# An antibody Fv against a LuxR-type helix-turn-helix domain

Our target was a LuxR-type helix-turn-helix domain-containing protein from the Terrabacteria group, possibly just one domain of it.

Target sequence: MRGTVEGQSFVDPNVAGKLLSGYAAVSAPQPTATHYHLSEREGDILRLLAQGLSNADIAAQLFLTEGTVRNYTSEIFKKLGVSDRTQAAVVALKFGLVEI

Starting antibody: VH: QVQLVQSGSELKKPGASVKVSCKASGYTFTDFPINWVRQAPGQGLEWMGWIDADTGGTTYAQGFTGRFVFSLDTSVSTAYLQISSLKAEDTAVYYCARLMGYYFSPSPDPEDRPVWGQGTTVTVSS VL: DIQMTQSPSTLSASVGDRVTITCRASQSIKIGLAWYQQKPGKAPKLLIYKAKNLESGVPSRFSGSGSGTEFTLTISSLQPDDFATYYCQQAKSKPTTFGQGTKLEIK

Folding the sequences together gives this model.
Amino acid sequence: MRGTVEGQSFVDPNVAGKLLSGYAAVSAPQPTATHYHLSEREGDILRLLAQGLSNADIAAQLFLTEGTVRNYTSEIFKKLGVSDRTQAAVVALKFGLVEI
Amino acid sequence: QVQLVQSGSELKKPGASVKVSCKASGYTFTDFPINWVRQAPGQGLEWMGWIDADTGGTTYAQGFTGRFVFSLDTSVSTAYLQISSLKAEDTAVYYCARLMGYYFSPSPDPEDRPVWGQGTTVTVSS
Amino acid sequence: DIQMTQSPSTLSASVGDRVTITCRASQSIKIGLAWYQQKPGKAPKLLIYKAKNLESGVPSRFSGSGSGTEFTLTISSLQPDDFATYYCQQAKSKPTTFGQGTKLEIK
Repeated sequence: MRGTVEGQSFVDPNVAGKLLSGYAAVSAPQPTATHYHLSEREGDILRLLAQGLSNADIAAQLFLTEGTVRNYTSEIFKKLGVSDRTQAAVVALKFGLVEI
Repeated sequence: QVQLVQSGSELKKPGASVKVSCKASGYTFTDFPINWVRQAPGQGLEWMGWIDADTGGTTYAQGFTGRFVFSLDTSVSTAYLQISSLKAEDTAVYYCARLMGYYFSPSPDPEDRPVWGQGTTVTVSS
Repeated sequence: DIQMTQSPSTLSASVGDRVTITCRASQSIKIGLAWYQQKPGKAPKLLIYKAKNLESGVPSRFSGSGSGTEFTLTISSLQPDDFATYYCQQAKSKPTTFGQGTKLEIK
């Protein structure tokens, strides 16, 4: 546990450190989708995720099952070094990894 | 090789029921929804709806929200279309299909290619 | 729902002719359009996806164009194997919808 105020927990330092390291690298040339080794399917899903679509909405648009979309989003989070949907969307939009 | 194999043609009287099966092979059944498409004699293709093969969740097109029921048996990788209270206008070929959605990538994954069943003719005559 | 309207409904042509089939969407579907070929007693076969991309194994005499609301399928020089019914399909907006079809007959 680290540095809580009002009794709540901080964001996991390992996740925060990875995100901050990405921001520190932004003062250099921005990373690309190929830097993160995203497949074309993963890029399609990340784009829709960054637009705010739910897994159900993504599944409906790509004609996939919701379970398949969930599996892809988990793999995307791993490749981006993030832990949740909001962090993934932030990374995608901030670094221009997908077009909206 | 990816296949959807449907049950054989059916001849029914008005008021009866029919259940068409669609057995999938060559891919992970729970990865893709199964779409149902109707084609009346001499007419075009009409999307009836789909079933999410993982959750069992259904979506029915306008006009197919009553007598038409989609279901699954995932243990045998099979989707079903049941039509109750059959009417003469239900006479058609019924297809099951995996269809291609709207994607952004220039080269779709081979698994995203459409796959159609051979069709099942249901004939309803008095 | 997005209506897809094809024209013409029936087209008579000869081997070697160039033909064009049109599909119009009731509202923009951007490039979310596919073309299918269907022969009697057979399931539809994908020809073109994303308005203009040729499916693997489809002859290069087939081409697609358009975006937004108006799309065309062109066959540059008809072959005997091309006499069939052609359908457009949009998958951009829910629910997916098909055009009513264009039957291409030998003259």

The site combined a helical face, including Glu40, Arg41, Asp44, Arg47 and Leu48, with a stretch from Asp57 to Thr68, where Phe63, Leu64 and Thr65 formed a loop between helices. Numbering ran sequentially along each chain. I will label antibody residues heavy or light; all others belong to the target.

Every structure and outcome here was computed, and none was measured. Each round was compared with the parent sequence, the best design up to that point.

## Round 1

We began with light p.Tyr49Lys/p.Ala91Arg, and the design ranked worse. Light Ala91 had rested against Phe63, whereas arginine only grazed Gln61, perhaps a poor trade of nonpolar contact for bulk and charge. Light position 49, in the framework, made no lasting contact either way. The parent sequence stayed.

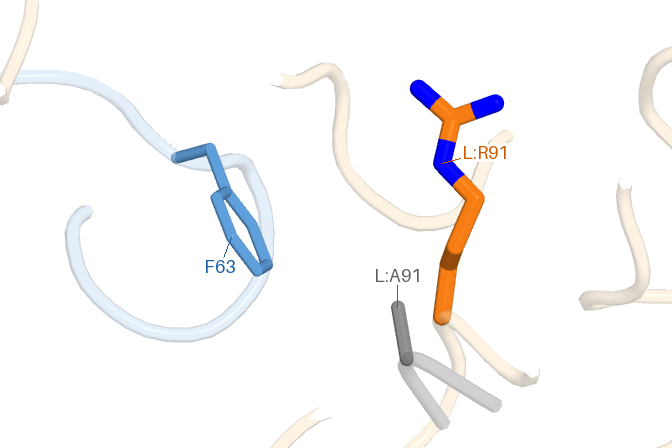
Light p.Ala91Arg beside Phe63, with the old side chain gray, the new one orange and target residues blue. Each close-up shows one of several predicted models, with close polar atoms joined by dashes; the text counts only contacts that most of the models share.

## Round 2

Heavy p.Pro33Ala/light p.Lys92His was predicted to be damaging and was dropped. Heavy Pro33 had lain against Phe63 and Leu64. Alanine, which has the backbone NH that proline lacks, gained a backbone hydrogen bond with Phe63 but lost Leu64, and heavy Trp50 also left Phe63. New bonds from the light-chain backbone to Gln61 apparently did not compensate.

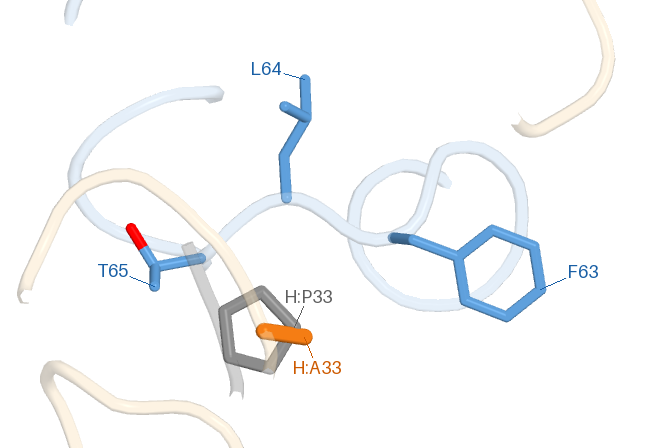
Heavy p.Pro33Ala with Phe63, Leu64 and Thr65.

## Round 3

With heavy p.Asp31Asn/p.Tyr103Lys, predicted affinity was essentially unchanged. Asparagine preserved the aspartate's hydrogen bonds to Thr65 and Thr68, suggesting that they needed no charge. Heavy Tyr103 had only brushed Asp44 and Leu62, while lysine formed a salt bridge with Asp44. The pair was tolerated in the model, but not adopted.

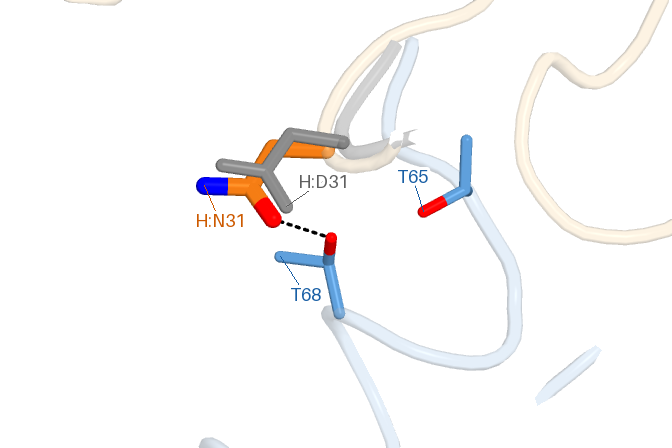
Heavy p.Asp31Asn with Thr65 and Thr68.

## Round 4

Heavy p.Phe104Asp/light p.Gly32Trp ranked worse and was set aside. Heavy Phe104 had covered Asp44, Arg47 and Leu48, with its backbone bonded to Asp44. Aspartate formed a salt bridge with Arg47, but gave up Leu48 and the backbone bond, and put like charge near Asp44. The light-chain tryptophan found no stable contact.

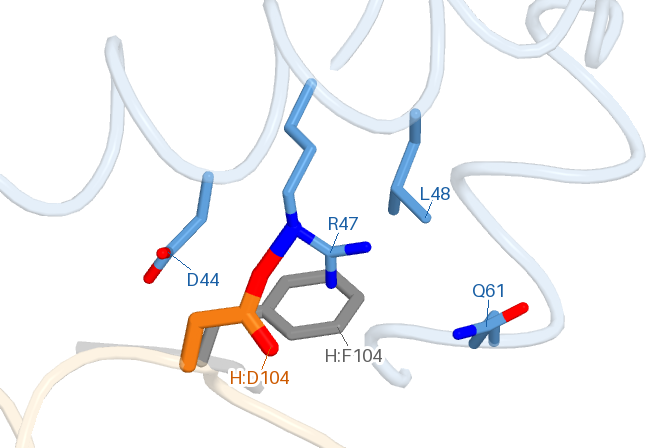
Heavy p.Phe104Asp with Asp44, Arg47, Leu48 and Gln61.

## Round 5

Heavy p.Thr55Asn/light p.Lys92His was predicted to be advantageous, and both substitutions entered the parent sequence. Heavy position 55 skimmed Glu66 before and after, and light position 92 went from no lasting contact to brushing Gln61. Elsewhere, heavy Asp54 lost its bond to Gly67, and heavy Pro106 left Glu40. These contacts did not explain the gain.

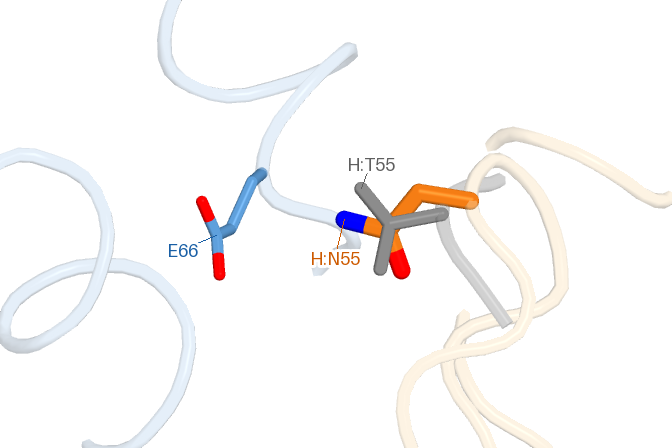
Heavy p.Thr55Asn beside Glu66.

## Round 6

Next came heavy p.Phe104Asp/p.Asp109Ser, and predicted affinity fell. This time the aspartate at heavy position 104 hardly reached Asp44 and Arg47, again surrendering the ring's broad contact. Heavy position 109 merely traded a faint touch on Arg41 for one on Glu40. Neither substitution was kept.

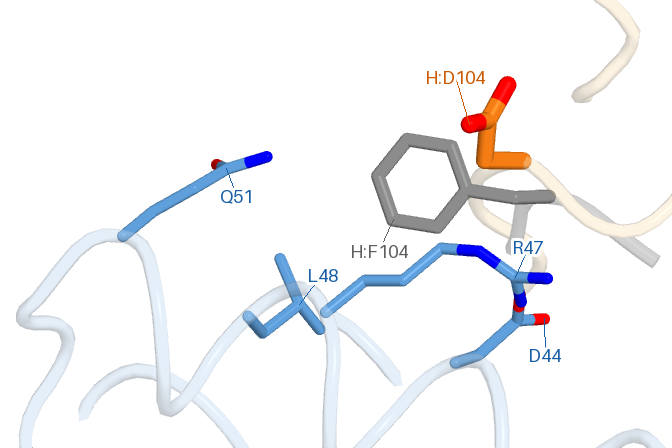
Heavy p.Phe104Asp with Asp44, Arg47, Leu48 and Gln51.

## Round 7

Heavy p.Pro33Ala/p.Arg113Glu ranked far worse, leaving the parent sequence in place. Alanine again gained a backbone bond with Phe63 and lost Leu64, while heavy Trp50 slipped off Phe63. Hydrogen bonds from heavy Asp31 to Thr68 and from heavy Ser105 to Asp44 also disappeared. Heavy position 113 held no target contact, though reversing its charge could have acted indirectly.

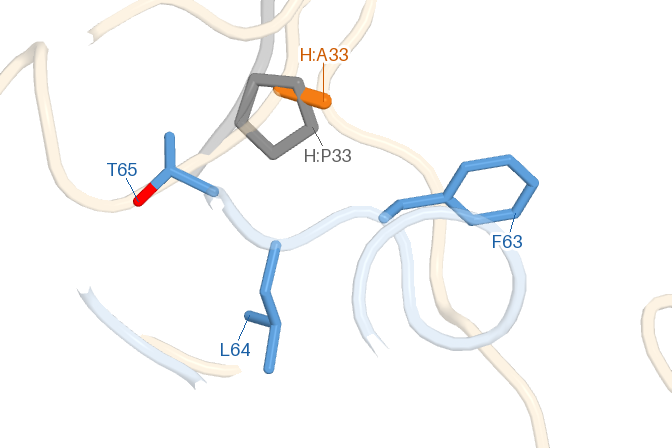
Heavy p.Pro33Ala with Phe63, Leu64 and Thr65.

## Round 8

Heavy p.Phe32Pro/p.Ser105Asn was predicted to be severely damaging and was discarded. Heavy Phe32 had leaned on Leu64, and heavy Ser105 had touched Glu40 and bonded to Asp44 through both backbone and side chain. The variant could not be placed reliably on the target. Proline may have distorted its loop, or asparagine may have fitted the serine's place poorly.

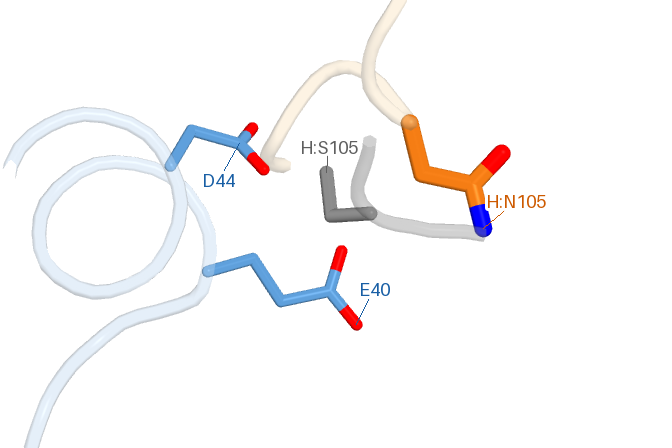
Heavy p.Ser105Asn, laid onto the earlier design's pose, with Glu40 and Asp44.

## Round 9

For heavy p.Pro33Trp/p.Phe104Ile, predicted affinity fell sharply, and the pair was dropped. No trustworthy binding arrangement emerged, so I can only reason from the old contacts. Tryptophan might have crowded the proline's place against Phe63 and Leu64, while branched isoleucine might not have matched the flat ring over Arg47 and Leu48.

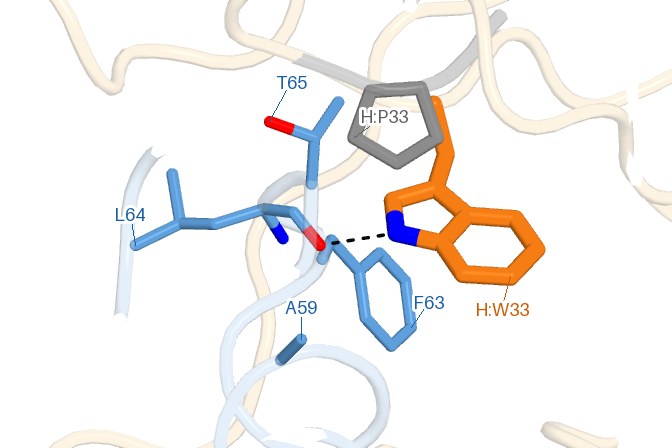
Heavy p.Pro33Trp with Ala59, Phe63, Leu64 and Thr65.

## Round 10

Heavy p.Asp31Asn/light p.Ile31Asp ranked better and became the parent sequence. Asparagine again kept the bonds to Thr65 and Thr68, while light position 31 made no lasting contact before or after. Heavy Asp109 settled against Arg41, and heavy Asn35 left Phe63. The same asparagine had been part of a neutral pair in round 3, but neither substitution was tested alone, so the cause remained unclear.

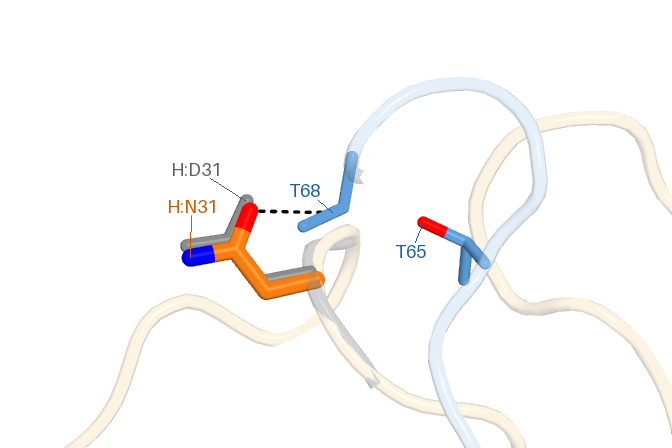
Heavy p.Asp31Asn with Thr65 and Thr68.

## Round 11

Heavy p.Met100Ala/p.Tyr103Lys ranked far worse and was not retained. In this parent sequence, heavy Tyr103 rested on Asp44 and Leu62; lysine held neither, and its salt bridge from round 3 did not return. Heavy position 100 only grazed Phe63 either way. Heavy Tyr102 and Ser105 lost backbone bonds to Gln61 and Asp44, respectively, suggesting that the pair had unsettled CDR-H3.

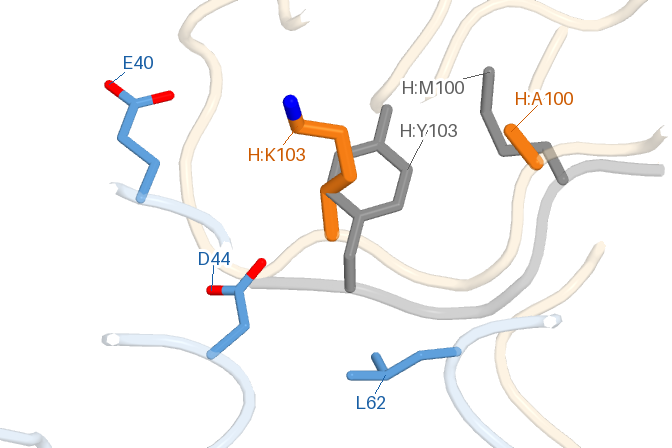
Heavy p.Tyr103Lys/p.Met100Ala with Glu40, Asp44 and Leu62.

## Round 12

Predicted affinity fell with light p.Ala91Arg/p.Lys94Thr, so the parent sequence stood. Arginine again lost the alanine's contact with Phe63. Light Lys94 had lain against Ala60 and formed a salt bridge with Asp57, whereas the short, neutral threonine only brushed Ala60. Either loss could have mattered.

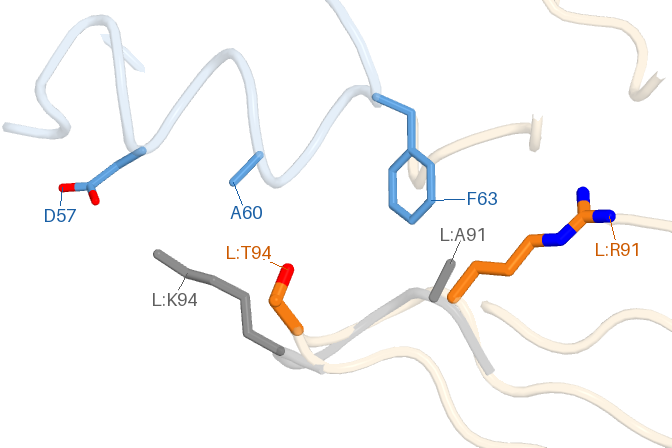
Light p.Lys94Thr/p.Ala91Arg with Asp57, Ala60 and Phe63.

## Round 13

Heavy p.Phe104Asp/light p.Gly32Trp, tried on the newer parent sequence, ranked worse and was left behind. The aspartate now held none of the phenylalanine's contacts. Tryptophan reached Gln61, which glycine had not, but heavy Tyr102 lost its packing and backbone pairing there. The new contact seemed to come at the expense of established ones.

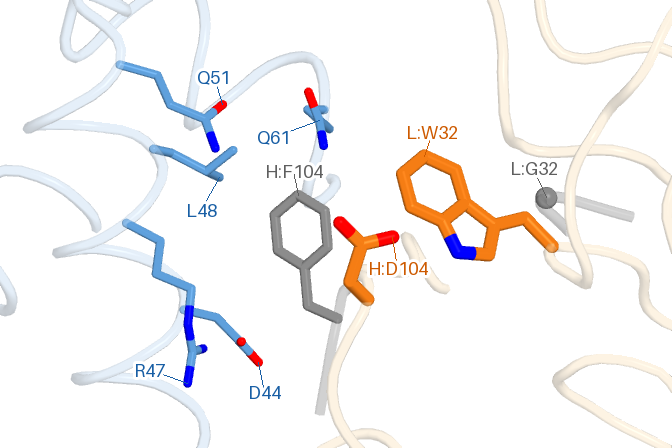
Heavy p.Phe104Asp/light p.Gly32Trp with Asp44, Arg47, Leu48 and Gln61.

## Round 14

Heavy p.Pro33Ala/light p.Gly32Trp was predicted to be strongly damaging and was rejected. Alanine once more exchanged Leu64 for a backbone bond with Phe63, and tryptophan found no lasting partner. Heavy Tyr102 lost its backbone pairing with Gln61. New contacts from heavy Tyr103 to Arg41 and heavy Asn35 to Phe63 apparently could not make up the difference.

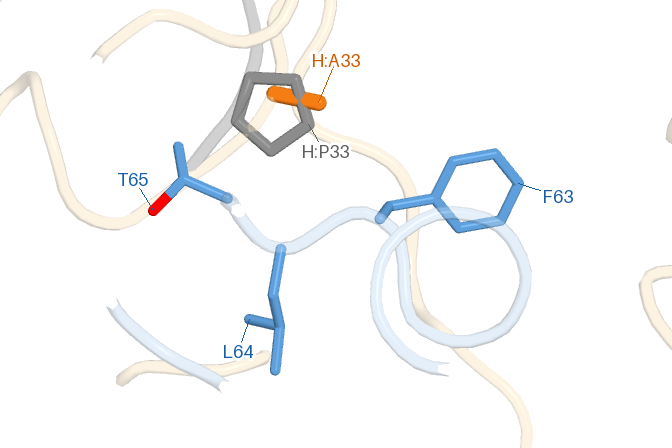
Heavy p.Pro33Ala with Phe63, Leu64 and Thr65.

## Round 15

Light p.Gly32Trp/p.Ala91Arg ranked far worse, and neither was kept. Here tryptophan gained contact with Gln61 and arginine stayed against Phe63, although heavy Asp109 left Arg41. The contacts offered little explanation for so large a drop. Two bulky residues replacing two small ones may have strained the light-chain loops.

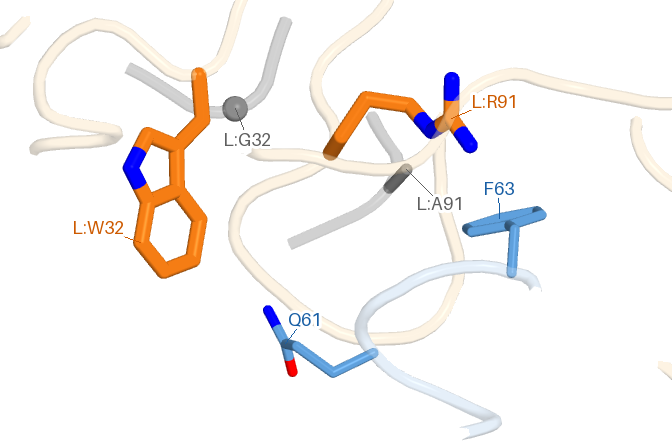
Light p.Ala91Arg/p.Gly32Trp with Gln61 and Phe63.

## Round 16

With heavy p.Asp52Glu/p.Leu99Tyr, predicted affinity fell steeply, and the parent sequence remained. Heavy Asp52 had touched Thr65 and bonded to the Glu66 backbone despite the nearby like charge, while heavy Leu99 had rested on Phe63. The variant's position on the target was too uncertain to interpret. Both replacements were longer and perhaps overfilled a close fit.

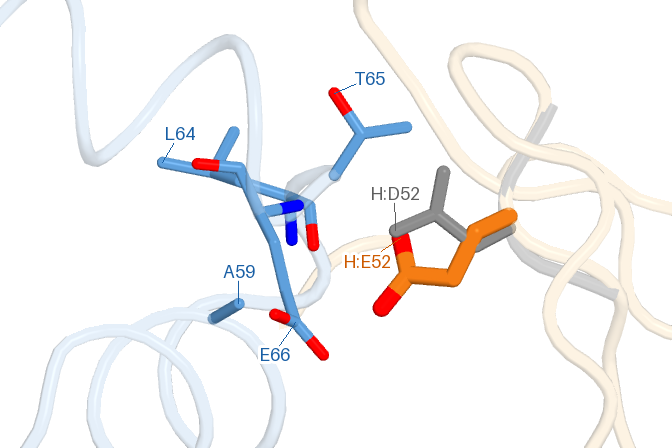
Heavy p.Asp52Glu, laid onto the earlier design's pose, with Ala59, Leu64, Thr65 and Glu66.

## What the predictions favored

The best design came from round 10 and carried heavy p.Asp31Asn/p.Thr55Asn and light p.Ile31Asp/p.Lys92His. It ranked far better than the start, with a confidently modelled interface.

Final antibody: VH: QVQLVQSGSELKKPGASVKVSCKASGYTFTNFPINWVRQAPGQGLEWMGWIDADNGGTTYAQGFTGRFVFSLDTSVSTAYLQISSLKAEDTAVYYCARLMGYYFSPSPDPEDRPVWGQGTTVTVSS VL: DIQMTQSPSTLSASVGDRVTITCRASQSIKDGLAWYQQKPGKAPKLLIYKAKNLESGVPSRFSGSGSGTEFTLTISSLQPDDFATYYCQQAHSKPTTFGQGTKLEIK

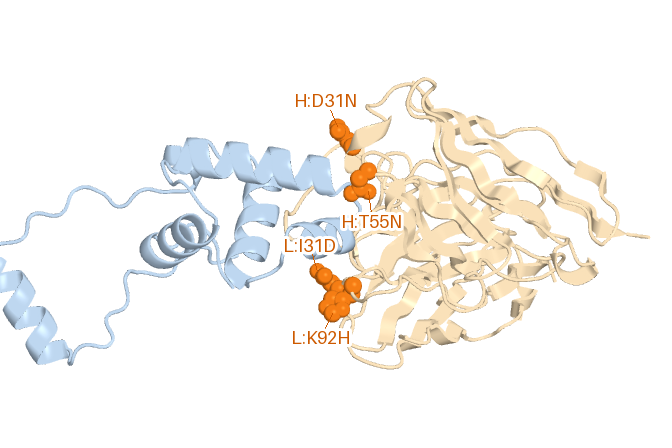
The whole final complex, with the target pale blue, the binder pale orange and side chains that differed from the start as orange spheres.

So what did this target want? Substitutions always came in pairs, so these preferences are inferences. Around Phe63 and Leu64, the predictions favored close nonpolar packing, supplied by heavy Phe32, Pro33, Trp50 and Leu99 and light Ala91 and Thr96. At Thr65, Glu66 and Thr68, they favored backbone hydrogen bonds and short polar side chains, notably heavy Asp52 and either asparagine or aspartate at heavy position 31.

Along the helices, they favored aromatic residues: heavy Tyr102 at Gln61, heavy Tyr103 at Asp44 and Leu62, and heavy Phe104 over Arg47 and Leu48. The small hydroxyl side chain of heavy Ser105 bonded to Asp44, and complementary charges paired heavy Asp112 with Arg41 and light Lys94 with Asp57.

The predictions argued against replacing heavy Pro33 or Phe104, and against bulk at light positions 32 and 91, since every such variant ranked worse. Both gains came from polar substitutions that left the central packing largely intact.